A minibinder against a polymer-forming cytoskeletal protein

The starting design was a 65-residue minibinder that sat with its first strand paired along a strand of its target, a polymer-forming cytoskeletal protein from Steroidobacteraceae. All structures were computed, and each gain, loss or retention of binding was predicted computationally rather than measured.

Target sequence: MSNPYDTASERMSILPPTLRFKGELSADEDLLIQGQIEGTIKHTQRVTVGKEGKVKASITAQTIKVEGTVEGDLHAERSVYVEESGNLRGNIHAPSVCLVEGSKFNGAVDMDSKKSAQLRGKTGT

Starting design: SLELRPRMILRFYNDDDTPIADLYIYEIDGNIIAELYIKGKKYIYEFPADDQNYVEIILKEFGLQ

Here is the predicted structure of the unmutated complex.
């Protein structure tokens, strides 16, 4: 049995709408969160909080997309997208932030300031 | 001596922030292997790689949601 087209590397975990999880989640794959999560999420890839998702957590990932409800701080190495249905309360730390028309966001945005520490913040006296 | 690195780790707390379970998810030979530690016992489950609901199946069996 040989299969030259093994694509097991394209994996996505779905956390379903009925899931209620309080604790610490870490992963190194894509996540779609449709359930309720409280605590801390460390993810090295892309995480999407879907329209049914309700997350009260700090989230660290490469890319974070919010289509549902998030309360907490987001740290993304590449980008944060808050989609039209998204509702985010908390601070965003990412080099790129896109707030789509219709999205709700309450908090501060710190774009690339921690990643740009080599620039020394000379303008901030 | 080498240990497999889990793809996903879920550490469950109750509403009082008391830890109640740890779930480790591995991929071995194209299958999902789930190792659950709860109440001092270990449970091991295997799912096909295309199963998208293995977390929910385990949580419902142990009442973790």
């Amino acid at each position: 049995m040989s299969n030259p087209y093994d694509t097991a590397s394209e994996r996505m975990s779905i956390l379903p709408p009925t899931l209620r999880f309080k604790g610490e989640l870490s992963a190194d794959e894509d996540l779609l969160i449709q359930g309720q999560i409280e605590g801390t999420i460390k993810h090295t890839q892309r995480v999407t909080v879907g329209k049914e998702g309700k997350v009260k957590a700090s989230i660290t990932a490469q890319t974070i997309k919010v289509e549902g409800t998030v309360e907490g701080d987001l740290h993304a190495e590449r980008s944060v997208y808050v989609e039209e249905s998204g509702n985010l309360r908390g601070n965003i730390h990412a080099p790129s932030v896109c707030l789509v028309e219709g999205s709700k966001f309450n908090g501060a945005v710190d774009m690339d300031s921690k990643k740009s520490a080599q620039l020394r913040g000379k303008t901030g006296t | 001596s080498l240990e497999l690195r889990p793809r996903m780790i879920l550490r469950f707390y109750n509403d009082d922030d008391t830890p109640i379970a740890d779930l480790y998810i591995y991929e071995i030979d194209g299958n999902i292997i789930a190792e659950l530690y709860i109440k001092g016992k270990k449970y091991i489950y295997e799912f096909p790689a295309d199963d998208q609901n293995y977390v929910e199946i385990i949580l419902k069996e142990f009442g973790l949601q």

Binder Arg7, Ile9, Arg11 and Tyr13 made backbone hydrogen bonds with target Asp28, Ser26, Glu24 and Lys22, respectively, in an antiparallel ladder. Between those rungs, binder Met8, Leu10 and Phe12 covered a largely hydrophobic target surface around Phe21 and Leu25. Salt bridges joined binder Arg7, Asp17 and Glu27 to target Glu29, Lys22 and Arg11. From the binder's helix, Tyr54 hydrogen-bonded to target Ser13, while Glu56 and Leu59 met the target loop carrying Pro16, Thr18 and Leu19. This design was the first template, meaning the best design so far, from which each mutant was made and against which it was compared.

The first mutant changed Met8 to Gly, Ile9 to Phe and Val55 to Met, and the calculation strongly disfavored it. No reliable pose emerged. Met8 had rested against target Ser13, Leu25 and Ala27, Ile9 had paired with target Ser26, and Val55 in the helix had only grazed target Leu15. Glycine removes side-chain packing and tends to loosen a strand, which offered a plausible cause, though the three mutations could not be separated.

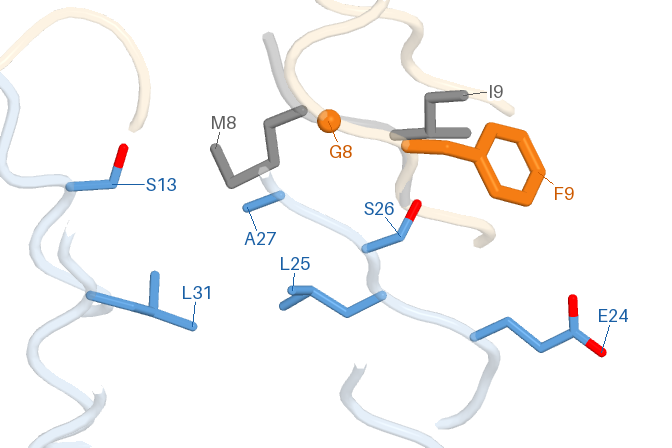
Met8 to Gly and Ile9 to Phe near target Ser13, Leu25, Ser26 and Ala27, with old side chains in gray, new ones in orange and target residues in blue. Throughout, dashed lines are the polar contacts of just the one model drawn; only those that persist from model to model count as bonds in the text.

Changing Arg7 to Ile, Glu27 to Asp and Glu56 to Pro left predicted binding about the same, and the template was kept. Ile7 preserved the backbone bond to target Asp28 and lay against target Glu29 in place of the salt bridge. Asp27, on the second strand, still paired with target Arg11. Pro56 stayed against target Pro16 but lost the hydrogen bond to Thr18. Neither lost polar contact appeared essential in this setting.

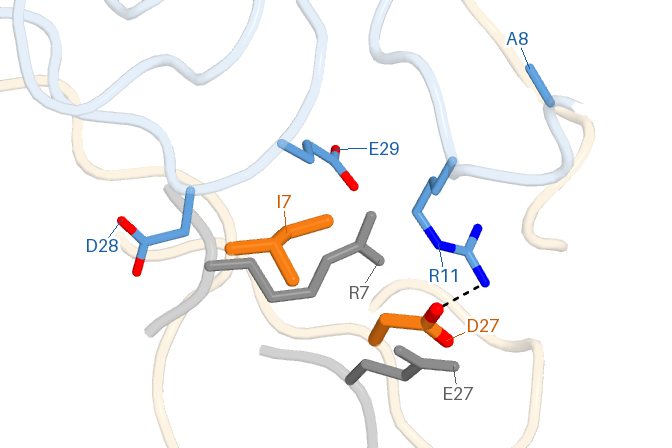
Arg7 to Ile and Glu27 to Asp, with target Arg11, Asp28 and Glu29.

The mutant carrying Leu2 to Ile, Phe12 to Pro and Gln52 to Pro was strongly favored. The local contacts hardly explained why: position 2 had no lasting contact either way, Pro12 lay on target Phe21 as the phenylalanine had, and loop residue 52 traded a light touch on target Ile14 for one on Pro16. Elsewhere, binder Arg11 settled against target Glu24, and binder Gln65 gained a hydrogen bond to the target Thr18 backbone and packing on Leu19. The prolines may have restricted the backbone to a shape that fitted better.

All three mutations went into the new template. In its model, binder Arg5 formed a salt bridge with target Asp28, and binder Val55 rested on target Leu19, which binder Leu59 now only brushed.

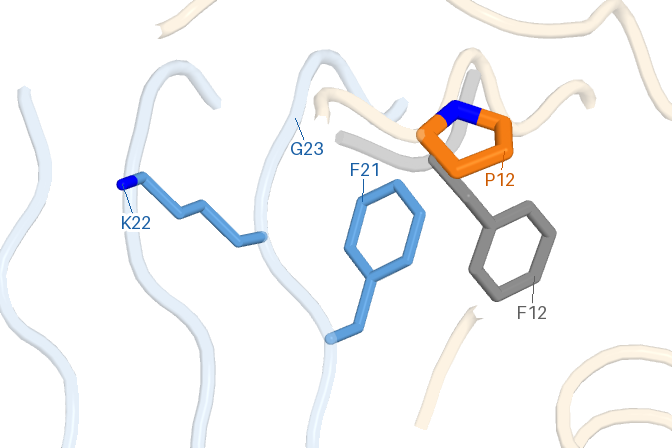
Phe12 to Pro beside target Phe21, Lys22 and Gly23.

Next came Arg5 to Asn, Asp17 to Gln and Gln65 to Val, a combination the calculation disfavored. These loop mutations removed the salt bridges to target Asp28 and Lys22. Val65 still lay against target Leu19 and Arg20, but without a side-chain amide it lost the hydrogen bonds to the backbone of Thr18 and Arg20. Several polar contacts went at once, so the cost could not be assigned to any one.

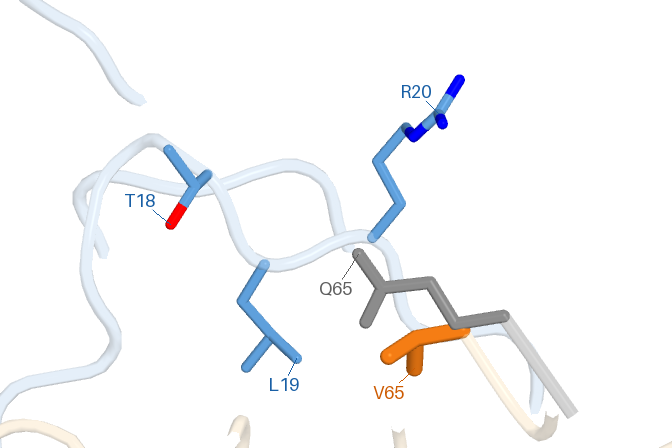
Gln65 to Val, with target Thr18, Leu19 and Arg20.

Ile2 to Pro, Pro52 to Gln and Leu59 to Lys were also disfavored as a set. Position 2 remained free, and Gln52 only skimmed target Ile14 and Pro16. Lys59 gained a hydrogen bond to the backbone of target Arg20, but binder Glu56 and Gln65 both lost theirs to target Thr18. A charge beside the target's hydrophobic Leu19 and Phe21 may have unsettled the helix, and giving up Pro52 may also have mattered.

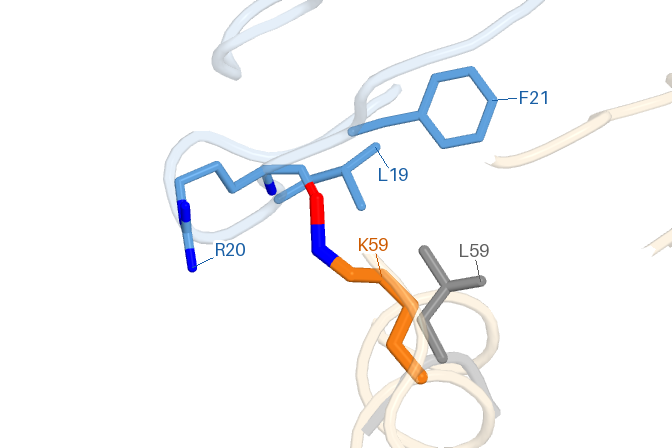
Leu59 to Lys near target Leu19, Arg20 and Phe21.

With Arg7 to Met, Arg11 to Leu and Gln65 to Leu, the design was strongly disfavored. Both strand positions kept their backbone bonds, but the salt bridge to target Glu29 disappeared, and nearby binder Tyr13 lost its hydrogen bond and packing with target Glu24. Leu65 touched target Leu19 without bonding to the backbone around it. The helix picked up some packing, apparently too little to replace the polar contacts.

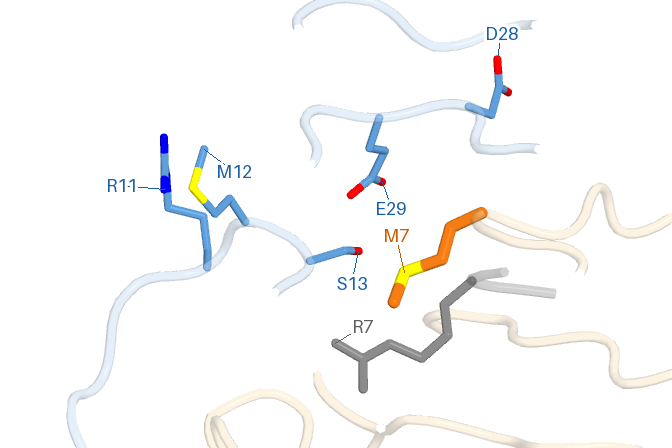
Arg7 to Met, with target Arg11, Asp28 and Glu29.

A mutant combining Arg5 to Asn, Arg7 to Ala and Leu10 to Tyr was disfavored. It lost the salt bridges to the target's acidic pair, Asp28 and Glu29, and alanine supplied no packing in exchange. Tyr10 occupied the leucine's place on target Phe21 and Leu25, while binder Met8 shifted from target Leu15 to Leu31. That shift suggested that the larger ring had rearranged the hydrophobic packing.

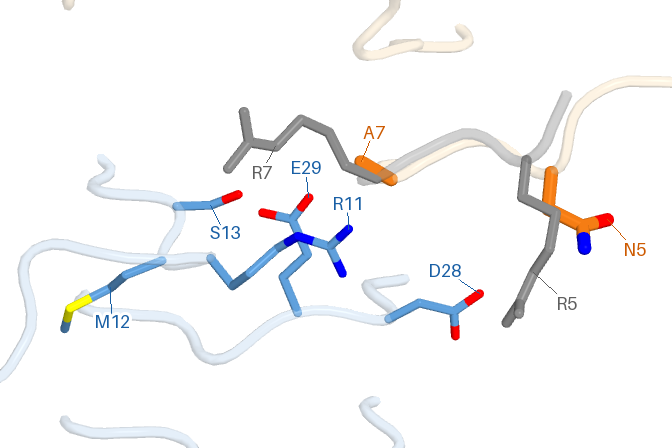
Arg7 to Ala and Arg5 to Asn near target Asp28 and Glu29.

When Tyr13 to Phe was joined by Glu27 to Lys and Leu59 to Tyr, the calculation strongly disfavored the result. Phe13 kept the backbone pairing but had no hydroxyl for target Glu24, and it no longer lay along target Lys22. The charge reversal at 27 broke the salt bridge to target Arg11. Tyr59 made fuller contact with target Leu19 and Phe21, yet binder Gln65 lost most of its hold on that region, perhaps crowded out by the ring.

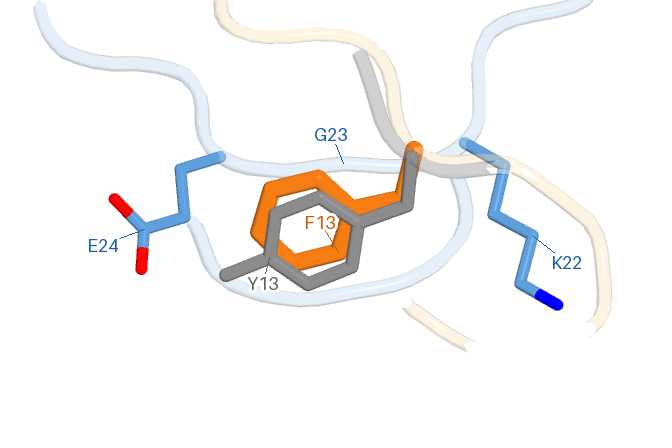
Tyr13 to Phe beside target Lys22, Gly23 and Glu24.

Arg5 to Met, Arg7 to Met and Arg11 to Gly gave a strongly disfavored mutant, which could not be placed on the target with confidence. The three arginines had faced target Asp28, Glu29 and Glu24. Removing so much complementary charge while putting a flexible glycine in the pairing strand probably undermined the docking, though there were no new contacts to check this against.

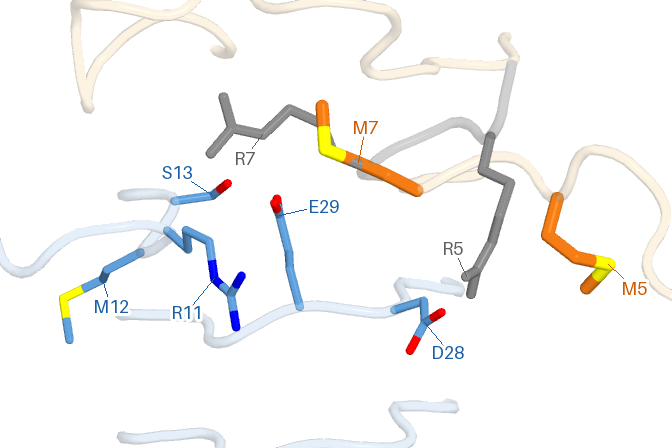
Arg7 to Met and Arg5 to Met, with target Arg11, Asp28 and Glu29.

The combination of Arg11 to Glu, Val55 to Ala and Leu59 to Phe was disfavored. Glu11 kept the backbone bond to target Glu24 but brought two negative charges together, a likely penalty. In the helix, the small Ala55 nearly lost touch with target Leu19, while Phe59 gained packing on target Leu19 and Phe21. Any benefit from that ring did not outweigh the rest.

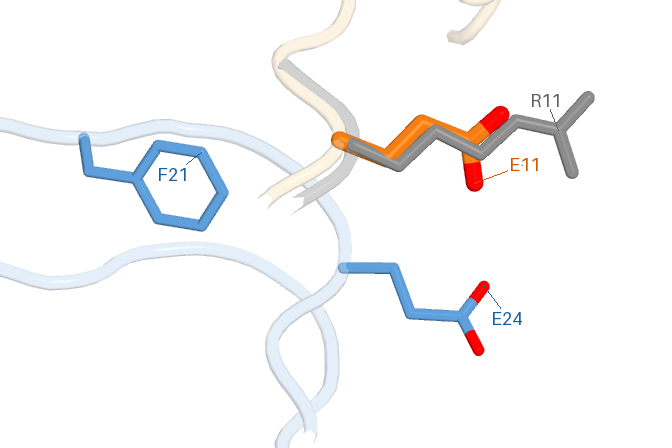
Binder Arg11 to Glu, with target Phe21 and Glu24.

Trimming three side chains, Arg5 to Gly, Leu10 to Ala and Asp17 to Gly, was strongly disfavored. Ala10 still reached target Phe21 but fell short of Leu25, and both loop salt bridges were gone. Binder Met8 and Val55 also came away from target Leu15 and Leu19, respectively. An underfilled hydrophobic center seemed a likely contributor, alongside the lost pairing with target Lys22.

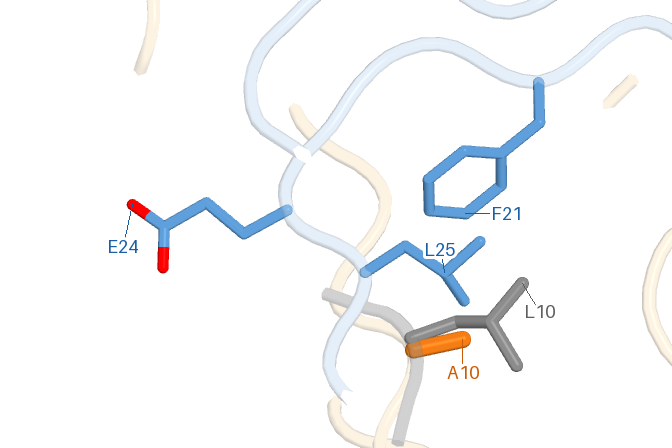
Leu10 to Ala near target Phe21, Glu24 and Leu25.

Another mutant carried Glu3 to Lys, Val55 to Ile and Leu59 to Lys, and it too was strongly disfavored. Position 3 made no stable contact before or after. Ile55 gave up the valine's packing on target Leu19 and only grazed Leu15, while Lys59 scarcely reached target Leu19 and Arg20. As in the earlier Lys59 mutant, binder Glu56 and Gln65 lost their hydrogen bonds to target Thr18, strengthening the suspicion that lysine disturbed this corner.

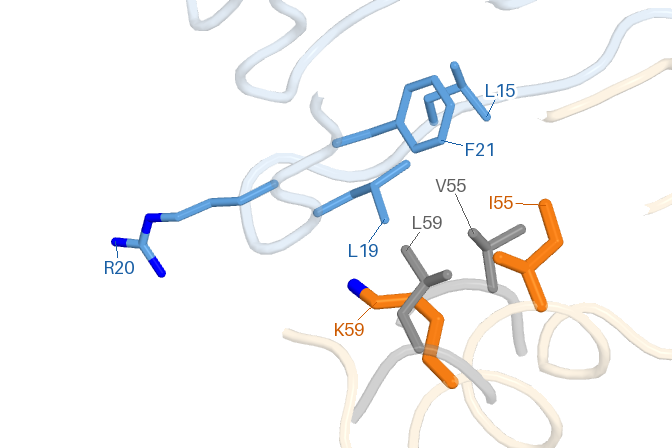
Leu59 to Lys and Val55 to Ile, with target Leu15, Leu19, Arg20 and Phe21.

For Pro6 to Ala, Met8 to Phe and Arg11 to Gln, the calculation was strongly unfavorable, and it yielded no trustworthy pose. In the template, Pro6 had lightly touched target Asp28, Met8 had fitted among target Ser13, Leu15 and Leu25, and binder Arg11 had lain against target Glu24. A rigid ring may not have fitted where flexible methionine did, although the other two mutations could have shared the blame.

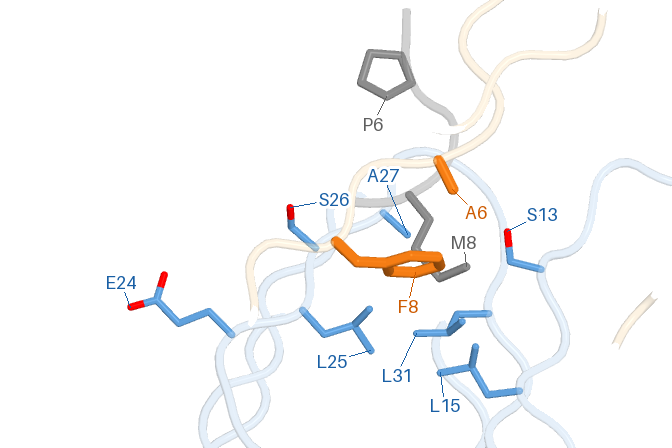
Met8 to Phe and Pro6 to Ala, laid onto the template's pose, with target Ser13, Leu15 and Leu25.

Three consecutive strand mutations, Arg11 to Lys, Pro12 to Gln and Tyr13 to Asn, were strongly disfavored together. The backbone bonds survived, and Gln12 still met target Phe21. However, Lys11 no longer lay against target Glu24, and the short Asn13 kept its packing only on target Gly23, losing the hydrogen bond to Glu24. Preserving the charge and the strand register was evidently not enough.

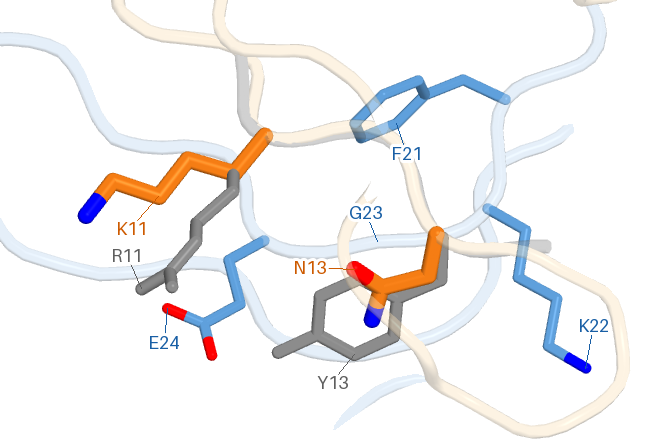
Binder Arg11 to Lys and Tyr13 to Asn beside target Lys22, Gly23 and Glu24.

Changing Arg5 to Ala, Pro12 to Glu and Asp17 to Gln was strongly disfavored as well. The two loop residues lost their salt bridges, although binder Asp15 took over the pairing with target Lys22. Glu12 remained on target Phe21, so the trouble may have lain in setting a carboxylate against that hydrophobic ring, or in releasing the proline's backbone constraint.

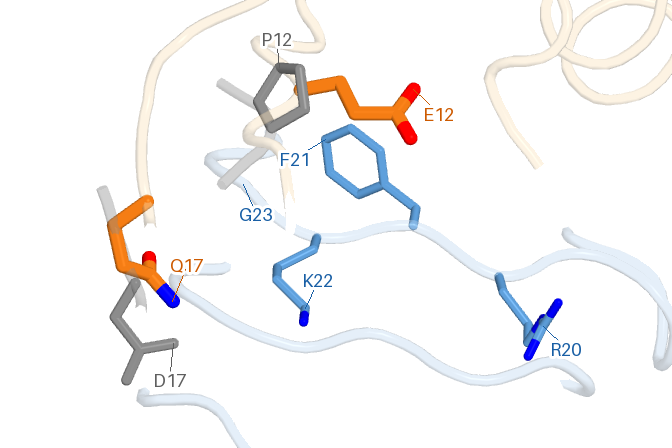
Pro12 to Glu and Asp17 to Gln, with target Phe21 and Lys22.

The mutant with Glu3 to Asp, Arg5 to Pro and Phe62 to His was favored and became the template. None of the new residues held a lasting contact with the target. The salt bridge from position 5 to target Asp28 was lost, as was the packing of binder Arg11 on target Glu24, so the contacts did not explain the gain. Proline may have steadied the loop leading into the first strand. The result also suggested that earlier mutants lacking Arg5 had suffered mainly from their other mutations.

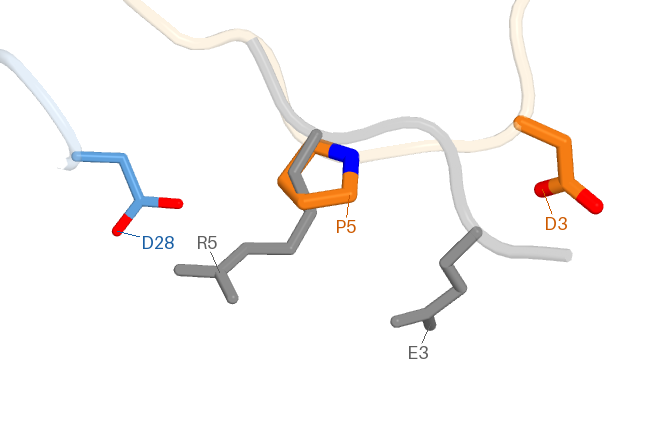
Arg5 to Pro and Glu3 to Asp, with target Asp28.

On that template, Leu10 to Met, Pro12 to Leu and Pro52 to Lys were strongly disfavored. Met10 still covered target Phe21 and Leu25, Leu12 still met Phe21, and Lys52 gained packing on target Ile14. Binder Met8 and Glu56 lost packing on target Leu15 and Thr18, respectively. These were modest differences for so large a fall, consistent with the two prolines having contributed through backbone shape.

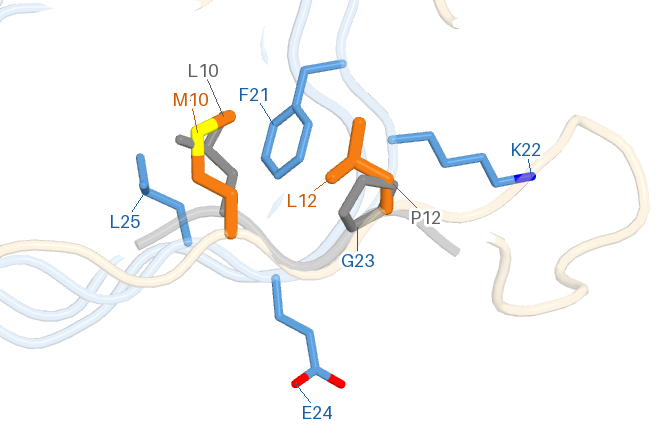
Leu10 to Met and Pro12 to Leu near target Phe21 and Leu25.

The best design overall therefore carried Leu2 to Ile, Glu3 to Asp, Arg5 to Pro, Phe12 to Pro, Gln52 to Pro and Phe62 to His. The calculation strongly favored it over the starting design and modelled its interface with confidence.

Final design: SIDLPPRMILRPYNDDDTPIADLYIYEIDGNIIAELYIKGKKYIYEFPADDPNYVEIILKEHGLQ

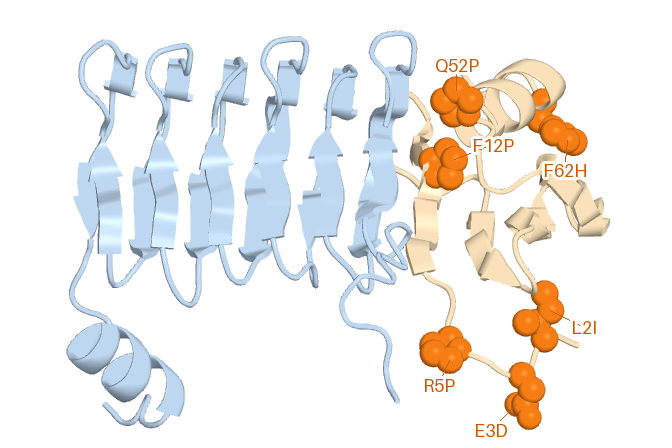
The whole final complex, with the target in pale blue, the binder in pale orange and side chains that differ from the start as orange spheres.

Against this target, the predictions favored a binder strand paired through positions 7, 9, 11 and 13, with Met8 and Leu10 filling the surface formed by target Leu15, Phe21 and Leu25. They favored Pro12 against target Phe21, and binder Arg11 and Tyr13 around target Glu24, where in the final model they made a salt bridge and a hydrogen bond. At the edges, the preferred designs kept an acid at 17 for target Lys22, valine at 55 for target Leu19, and glutamine at 65 for the backbone of target Thr18 and Arg20. They also carried loop prolines at 5 and 52, while the salt bridges from positions 5 and 7 each appeared dispensable.

Because the mutations came in threes, these individual preferences remained inferences. With that caveat, the predictions argued against glycine in the pairing strand, much smaller or bulkier side chains at 8 and 10, replacing binder Arg11, Pro12 or Tyr13, a lysine or aromatic ring at 59, and a purely hydrophobic side chain at 65.